# Shaping a nanobody against SsgA

A tryptophan sits on a helix of SsgA, a sporulation and cell division protein, in a site that combines hydrophobic side chains with many acidic ones. Here we follow substitutions in a nanobody modelled against that site. Every structure and binding outcome is a prediction, with no measurement behind it.

Target sequence: MHRDHSPLRARSAPELVPSLLLDIDQLLDEFTRLPMRARFRFDPDMAAVVTVEFLADRGPSLFWHIGRELLYRGVSSMSGSADVRMWPTLPSERPTSWLLLESEEVEALFELPTGPLTQWLDATYRIVPAEREMDGLDWDGFLRELLDDAPGTPSE

Starting nanobody: QVQLQESGGGLVQAGGSLRLSCAASGRTLSNYIMAWFRQTPGKEREFVAAIDSTSGRTLYADSVKGRLTISRGNAKNTVSLQMNVLKPDDTAVYYCAARVWYGGDAKDYWGQGTQVTVSS

The predicted pose of the binder on its target:
């Protein structure tokens, strides 16, 4: 089982898709916008999700895993539920979307430009197309990561 | 806190069918992969099938292709495993598992398992 030989897991290869650094706004209230940046990273070994780092001027960075397809759909339609929702703003020359993060510890609303995001997501789909998102998963590594978090894999 | 509960296991004759279900409770989930694994006594757990909650894409082990079908269930945060043309070799405890992304966390969960027994 732990003969997990996935070459994808070991491929600290050069970034096949470089990270995207995106200028965004956090909407603090109807009159207050905080400009900031977010960094989007794609790991082909975890192709179903994108890791997004929200870069604060002061204080700790916030990291979220957001579904790749959630982001892609959120460019043009309501996407997501529960802790991550994304939907387009009103049509304009420079299209943007709202991204709402909600957990027990975080509630934050961002406005994201979607042109660069769409181009970046398209690049990720060229590396791992949607129909192959599951092919690269290391299912033995899936089990090993569970054991590292100490869940009750029934003792077998 | 997410809890997974399998149901639908039992005894069936060779050539028969069963439908397993796995329900996730504890919180509403937006982004997860749900999978089935199985284990026979004395052997290591093996992957059976998986489905992505967002895309609906599926993956199957070669040993079960064409006979087992994973799909999203009717209820929210459930998946089903339709098992057809069952063989004695399919006898095992079937476990539901999930990798869940919630907020800034990624966590994996396992169900307790449900026994499937295929008699000749």
């Amino acid at each position: 089982m732990h003969r997990d030989h996935s070459p994808l897991r070991a491929r600290s290869a050069p970034e096949l898709v470089p990270s995207l650094l995106l200028d965004i706004d956090q909407l603090l209230d109807e009159f207050t916008r905080l400009p900031m940046r977010a960094r989007f990273r794609f790991d082909p070994d975890m192709a179903a999700v994108v890791t997004v780092e929200f870069l604060a001027d002061r204080g700790p960075s916030l990291f979220w895993h957001i579904g790749r397809e959630l982001l892609y759909r959120g460019v043009s339609s309501m996407s997501g539920s529960a802790d991550v929702r994304m939907w387009p703003t009103l049509p304009s020359e420079r299209p943007t979307s709202w991204l709402l993060l909600e957990s027990e510890e975080v509630e934050a609303l961002f406005e994201l430009p979607t042109g660069p995001l769409t181009q970046w997501l398209d690049a990720t789909y060229r590396i791992v197309p949607a129909e192959r998102e599951m092919d690269g998963l290391d299912w033995d590594g899936f089990l090993r990561e569970l054991l590292d978090d100490a869940p009750g894999t029934p003792s077998e | 806190q997410v809890q997974l509960q399998e149901s639908g296991g039992g005894l069936v004759q060779a050539g028969g069918s069963l439908r397993l279900s796995c329900a996730a409770s504890g919180r509403t989930l937006s982004n997860y992969i749900m999978a089935w694994f199985r284990q026979t006594p004395g052997k290591e757990r093996e992957f059976v099938a998986a489905i992505d909650s967002t895309s609906g894409r599926t993956l199957y082990a070669d040993s079960v292709k064409g006979r087992l079908t994973i799909s999203r269930g009717n209820a929210k945060n459930t998946v089903s495993l339709q098992m057809n043309v069952l063989k004695p070799d399919d006898t095992a405890v079937y476990y539901c598992a999930a990798r869940v992304w919630y907020g800034g966390d990624a966590k994996d969960y396992w169900g307790q398992g449900t026994q499937v027994t295929v008699s000749s």

Residues are numbered sequentially along each chain, without an antibody numbering scheme. At the start, the nanobody's Ile33, Ala35, Phe37 and Phe47 surround the target's Trp139. Each design alters the template, meaning the best nanobody so far, and its substitutions carry forward only if it improves on that template.

## 1. Position 55

Is binding worse or better with serine 55 to asparagine? Far worse, by prediction. In the template this CDR2 serine rests against the target's Glu69, but with asparagine the nanobody has no reliable pose. The position may lack room for a larger side chain.

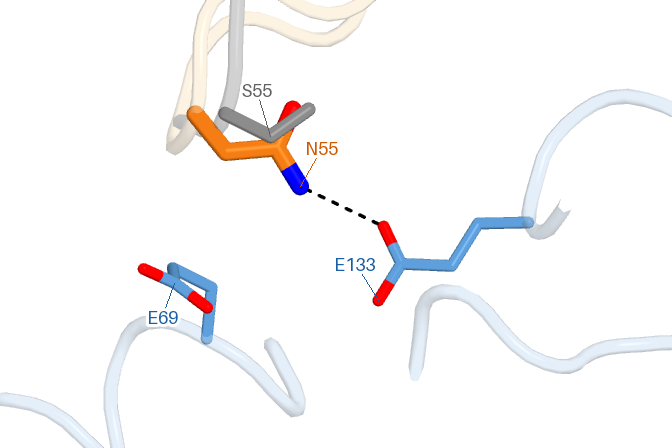
Serine 55 to asparagine, with the old side chain gray, the new one orange, and the target's Glu69 and Glu133 blue. In every panel, a dashed line is a polar contact in that particular model; the text follows the consensus of the predictions, so the two can differ.

## 2. Positions 54, 57 and 103

Do threonine 54 to serine, arginine 57 to asparagine and glycine 103 to phenylalanine compromise recognition? Yes, predicted recognition suffers.

Residue 54 loosens its contact with the target's Glu69. Residue 57 trades packing against the target's Glu131 for hydrogen bonds to Glu133 and the Ala130 backbone. In CDR3, where glycine only grazes SsgA, phenylalanine lies against the target's Leu62, Trp64 and Val106. However, the pose shifts, and the nanobody's Tyr102 leaves the target's Asp83 and Ser103. New contacts can come at the cost of old ones.

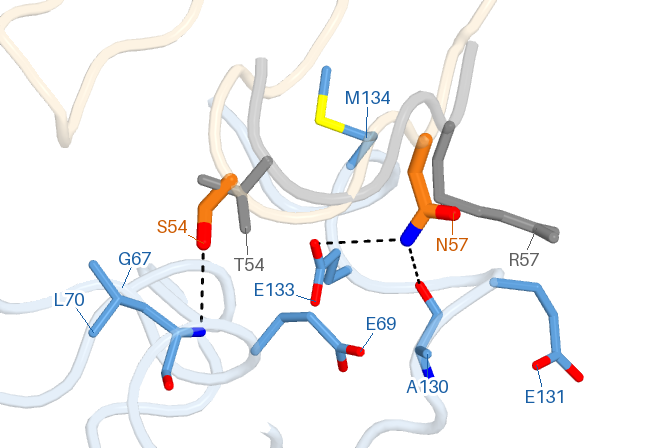
Arginine 57 to asparagine and threonine 54 to serine, near the target's Glu69, Ala130 and Glu133.

## 3. Position 59

With leucine 59 to isoleucine, the design binds about as well as the template: true or false? True, as modelled. Both isomers touch the target's Met134, so this hydrophobic contact seems to tolerate either shape. Leucine stays.

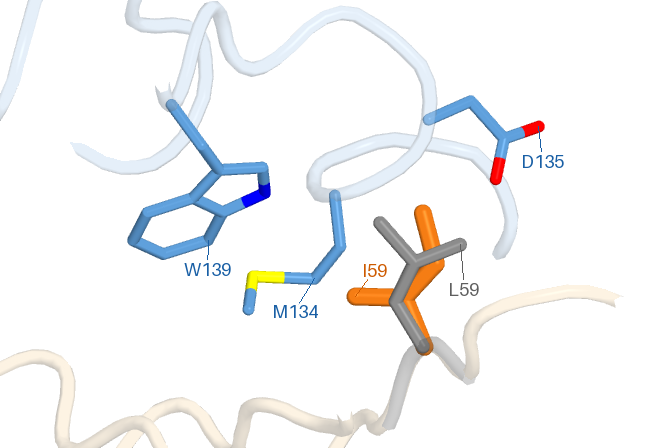
Leucine 59 to isoleucine, beside the target's Met134 and Trp139.

## 4. Positions 59, 102 and 103

Is binding worse or better with leucine 59 to phenylalanine, tyrosine 102 to phenylalanine and glycine 103 to asparagine? It is predicted to be much worse. In the template, leucine meets the target's Met134, tyrosine meets its Asp83 and Ser103, and glycine skims its Trp64, His65 and Asp83. The design has no dependable pose. Added bulk, the missing hydroxyl or reduced flexibility could each be responsible.

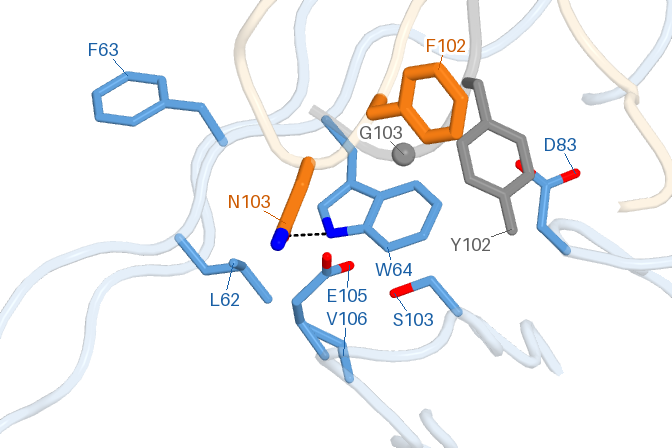
Glycine 103 to asparagine and tyrosine 102 to phenylalanine, near the target's Trp64, Asp83 and Ser103.

## 5. Position 57

Does arginine 57 to leucine compromise recognition? No, predicted recognition improves. Arginine lies against the target's Glu131, while leucine also reaches Glu133 and Met134. Elsewhere, the nanobody's Asp52 gains contact with the target's Glu133, and its Ala97 and Trp110 with the target's Phe142.

Even glutamates have nonpolar stems, so fit may matter more here than opposite charge. This design becomes the template.

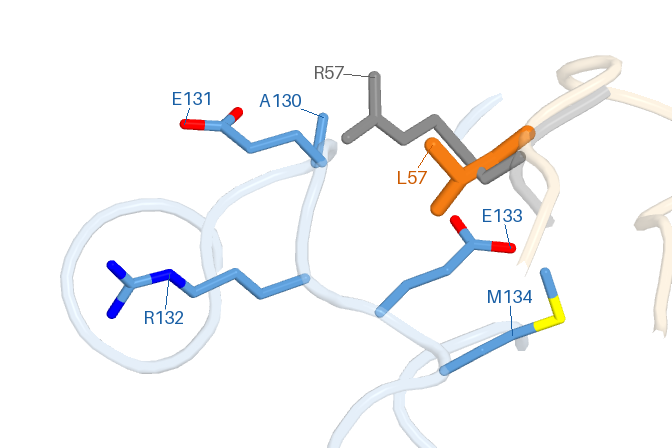
Arginine 57 to leucine, beside the target's Glu131, Glu133 and Met134.

## 6. Positions 55, 57 and 59

Is it true that serine 55 to glutamate, leucine 57 to alanine and leucine 59 to isoleucine leave binding about equal? No, computed binding is far worse. The template's residues touch the target's Glu69, Glu131, Glu133, Met134 and Trp139, but the design cannot be placed with confidence. Glutamate may be repelled by this acidic patch, and alanine offers less packing surface, though neither is tested alone.

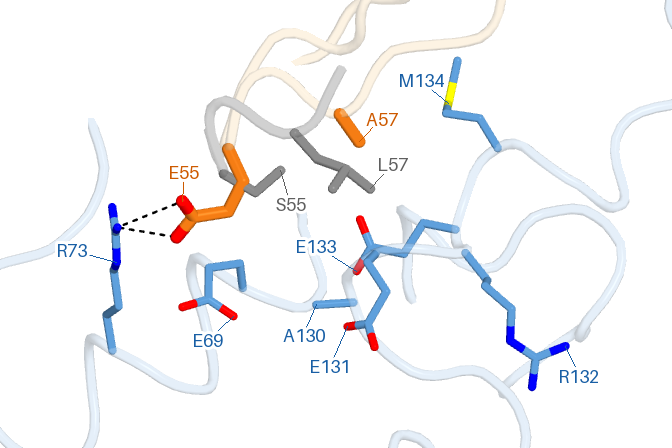
Serine 55 to glutamate and leucine 57 to alanine, near the target's Glu69, Glu133 and Met134.

## 7. Position 57

Is binding worse or better with leucine 57 to lysine? Much worse, in the prediction. Leucine's contacts with the target's Glu131, Glu133 and Met134 give way to an uncertain pose. A positive charge is apparently not enough to suit these glutamates.

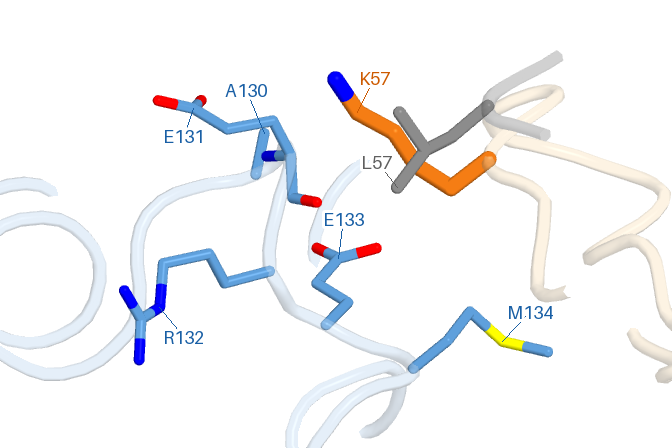
Leucine 57 to lysine, beside the target's Glu131, Glu133 and Met134.

## 8. Position 31

Does asparagine 31 to valine compromise recognition? Yes, the predicted loss is large. This CDR1 asparagine brushes the target's His65, Ile66 and Gly67. Valine settles against that glycine, while the nanobody's Tyr102 loses the target's Asp83. These small changes do not readily explain so large a drop.

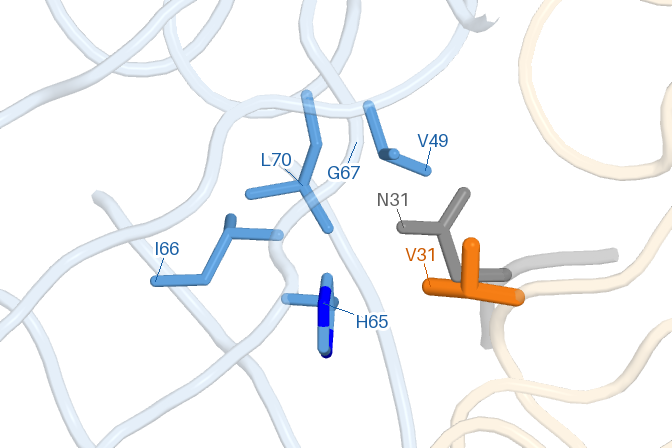
Asparagine 31 to valine, near the target's His65, Ile66 and Gly67.

## 9. Positions 30, 52 and 57

A design with serine 30 to threonine, aspartate 52 to glutamate and leucine 57 to glutamate matches the template: true or false? False; it is expected to bind far worse.

In the template, serine hydrogen-bonds to the target's Asp83 and Ser81 backbone, while aspartate and leucine both touch its Glu133. The design finds no convincing pose. Adding negative charge where two acids already meet is a plausible cause, although the three effects cannot be separated.

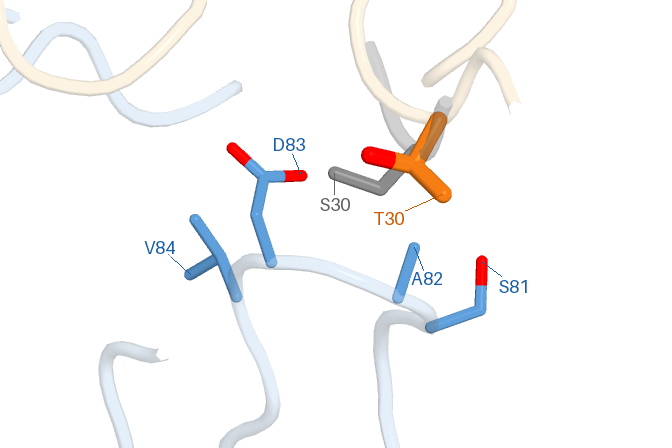
Serine 30 to threonine, laid onto the template's pose near the target's Ser81 and Asp83.

## 10. Position 105

Is binding worse or better with aspartate 105 to tyrosine? Far worse, as computed. This CDR3 aspartate hardly reaches the target's His65, yet with tyrosine no trustworthy pose emerges. That faint contact leaves the result unexplained.

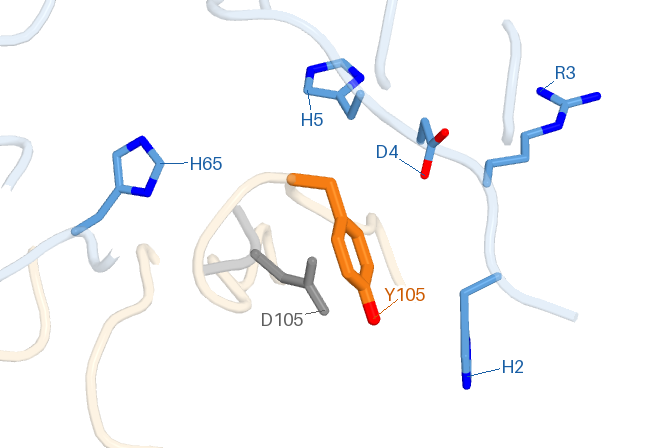
Aspartate 105 to tyrosine, with the target's Arg3, Asp4 and His65.

## 11. Positions 57, 102 and 104

Do leucine 57 to lysine, tyrosine 102 to serine and glycine 104 to serine compromise recognition? Yes, predicted recognition falls sharply. In the template, tyrosine rests on the target's Asp83 and Ser103, and glycine's backbone hydrogen-bonds to its Phe63 and His65. The design has no clear pose, but lysine alone already has that effect, so we learn little about the serines.

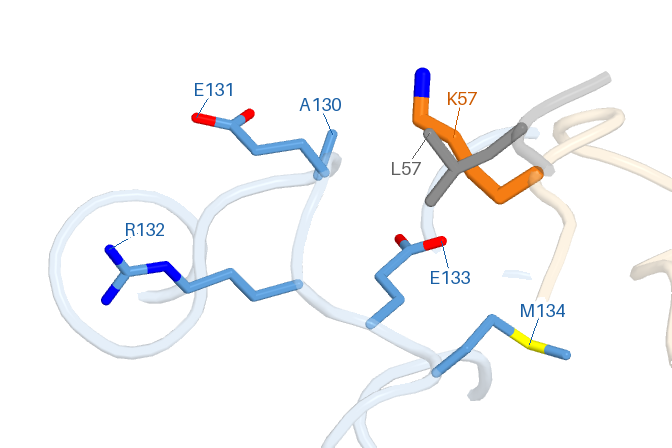
Leucine 57 to lysine, with the target's Ala130 through Met134.

## 12. Positions 31, 57 and 99

Is it true that asparagine 31 to threonine, leucine 57 to serine and arginine 99 to lysine leave binding about equal? No, predicted binding is far better.

Threonine turns a glancing contact into a hydrogen bond with the target's Gly67 backbone. Serine gives up some of leucine's packing, but still touches the target's Glu133 and bonds to its Ala130 backbone. In CDR3, lysine loses arginine's contact with the target's Phe142 and finds no steady partner. The nanobody's Ser30 also loses its bond to the target's Ser81.

Small hydroxyl side chains reaching the target's backbone may outweigh these losses, but no single substitution can take the credit. All three enter the template.

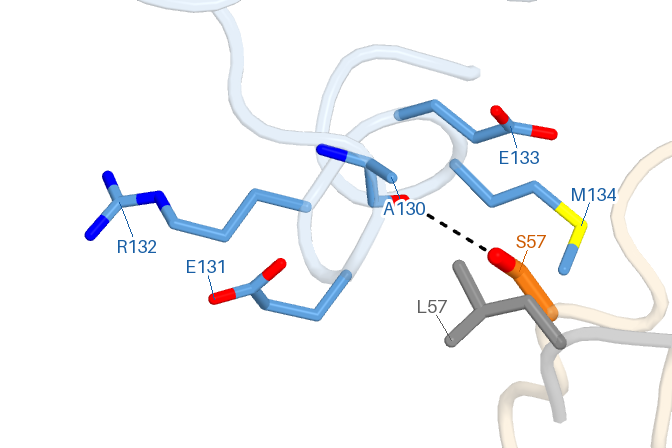
Leucine 57 to serine, beside the target's Ala130 and Glu133.

## 13. Positions 30, 33 and 105

Is binding worse or better with serine 30 to leucine, isoleucine 33 to leucine and aspartate 105 to histidine? Much worse, as modelled. The original residues respectively hydrogen-bond to the target's Asp83, lean on its Met134 and graze its His65. The design has no reliable pose, perhaps partly because leucine lacks serine's hydroxyl.

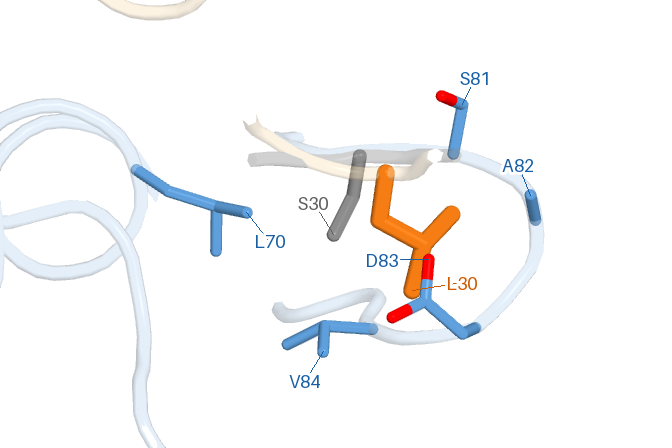
Serine 30 to leucine, laid onto the template's pose near the target's Ser81 and Asp83.

## 14. Positions 29, 57 and 97

Do leucine 29 to isoleucine, serine 57 to arginine and alanine 97 to serine compromise recognition? Yes, it is predicted to weaken. Residue 29 stays at the fringe of the target's Ser81 to Asp83 loop. Arginine touches the target's Ala130 and Glu131 without serine's hydrogen bond, and the nanobody's Asp52 loses its packing against the target's Glu133. Residue 97, now polar, keeps only faint contact with the target's Phe142. Any of these losses may contribute.

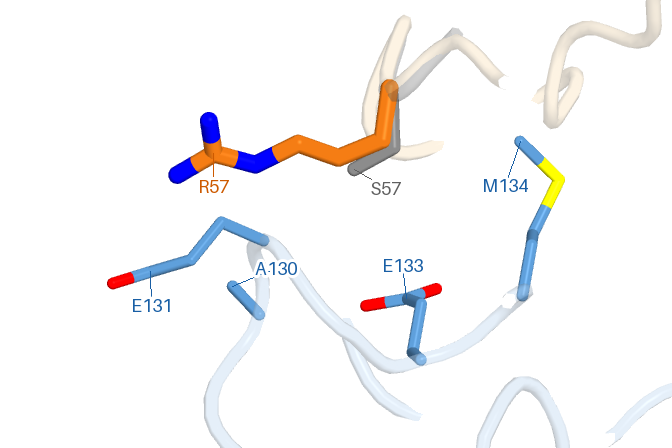
Serine 57 to arginine, beside the target's Ala130, Glu131 and Glu133.

## 15. Position 54

With threonine 54 to arginine, binding stays about the same: true or false? False; the prediction is far worse. Threonine lightly touches the target's Glu69 and Leu70, whereas arginine leaves the pose unresolved. Its bulk may outweigh any attraction to the glutamate.

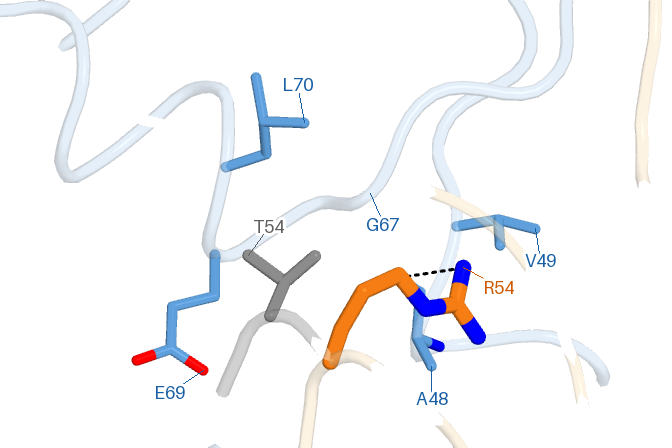
Threonine 54 to arginine, near the target's Glu69 and Leu70.

## What SsgA wants from a binder

Design 12 is the best overall and is predicted to bind far better than the start. Its net substitutions are asparagine 31 to threonine, arginine 57 to serine and arginine 99 to lysine.

Final nanobody: QVQLQESGGGLVQAGGSLRLSCAASGRTLSTYIMAWFRQTPGKEREFVAAIDSTSGSTLYADSVKGRLTISRGNAKNTVSLQMNVLKPDDTAVYYCAAKVWYGGDAKDYWGQGTQVTVSS

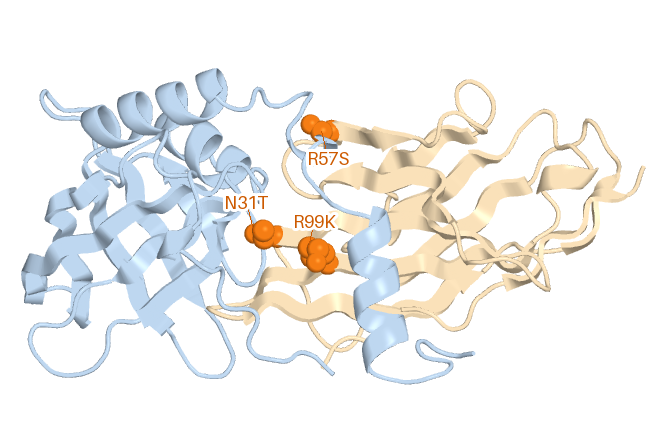
The final complex, with SsgA pale blue, the nanobody pale orange and the substituted side chains as orange spheres.

The predictions favor a hydrophobic face over the target's Met134, Trp139, Phe142, Leu143 and Leu146. The nanobody supplies it through aromatic Phe37, Phe47 and Trp110, aliphatic Ile33 and Leu59, and small Ala35, Ala50 and Ala97. In CDR3, Trp101 and Tyr102 add aromatic packing, while Gly103 and Gly104 bond through their backbones to the target's strand at His65 and Phe63.

Around these contacts, the predictions favor small hydroxyl side chains at nanobody positions 30, 31, 55 and 57. These hydrogen-bond, respectively, to the target's Asp83, Gly67 backbone, Glu133 and Ala130 backbone.

Single substitutions argue against valine at 31, asparagine at 55 and tyrosine at 105, and combined ones cast doubt on extra acids in CDR2. Although the target is acidic opposite that loop, the predictions also disfavor long, positively charged side chains at nanobody positions 54 and 57.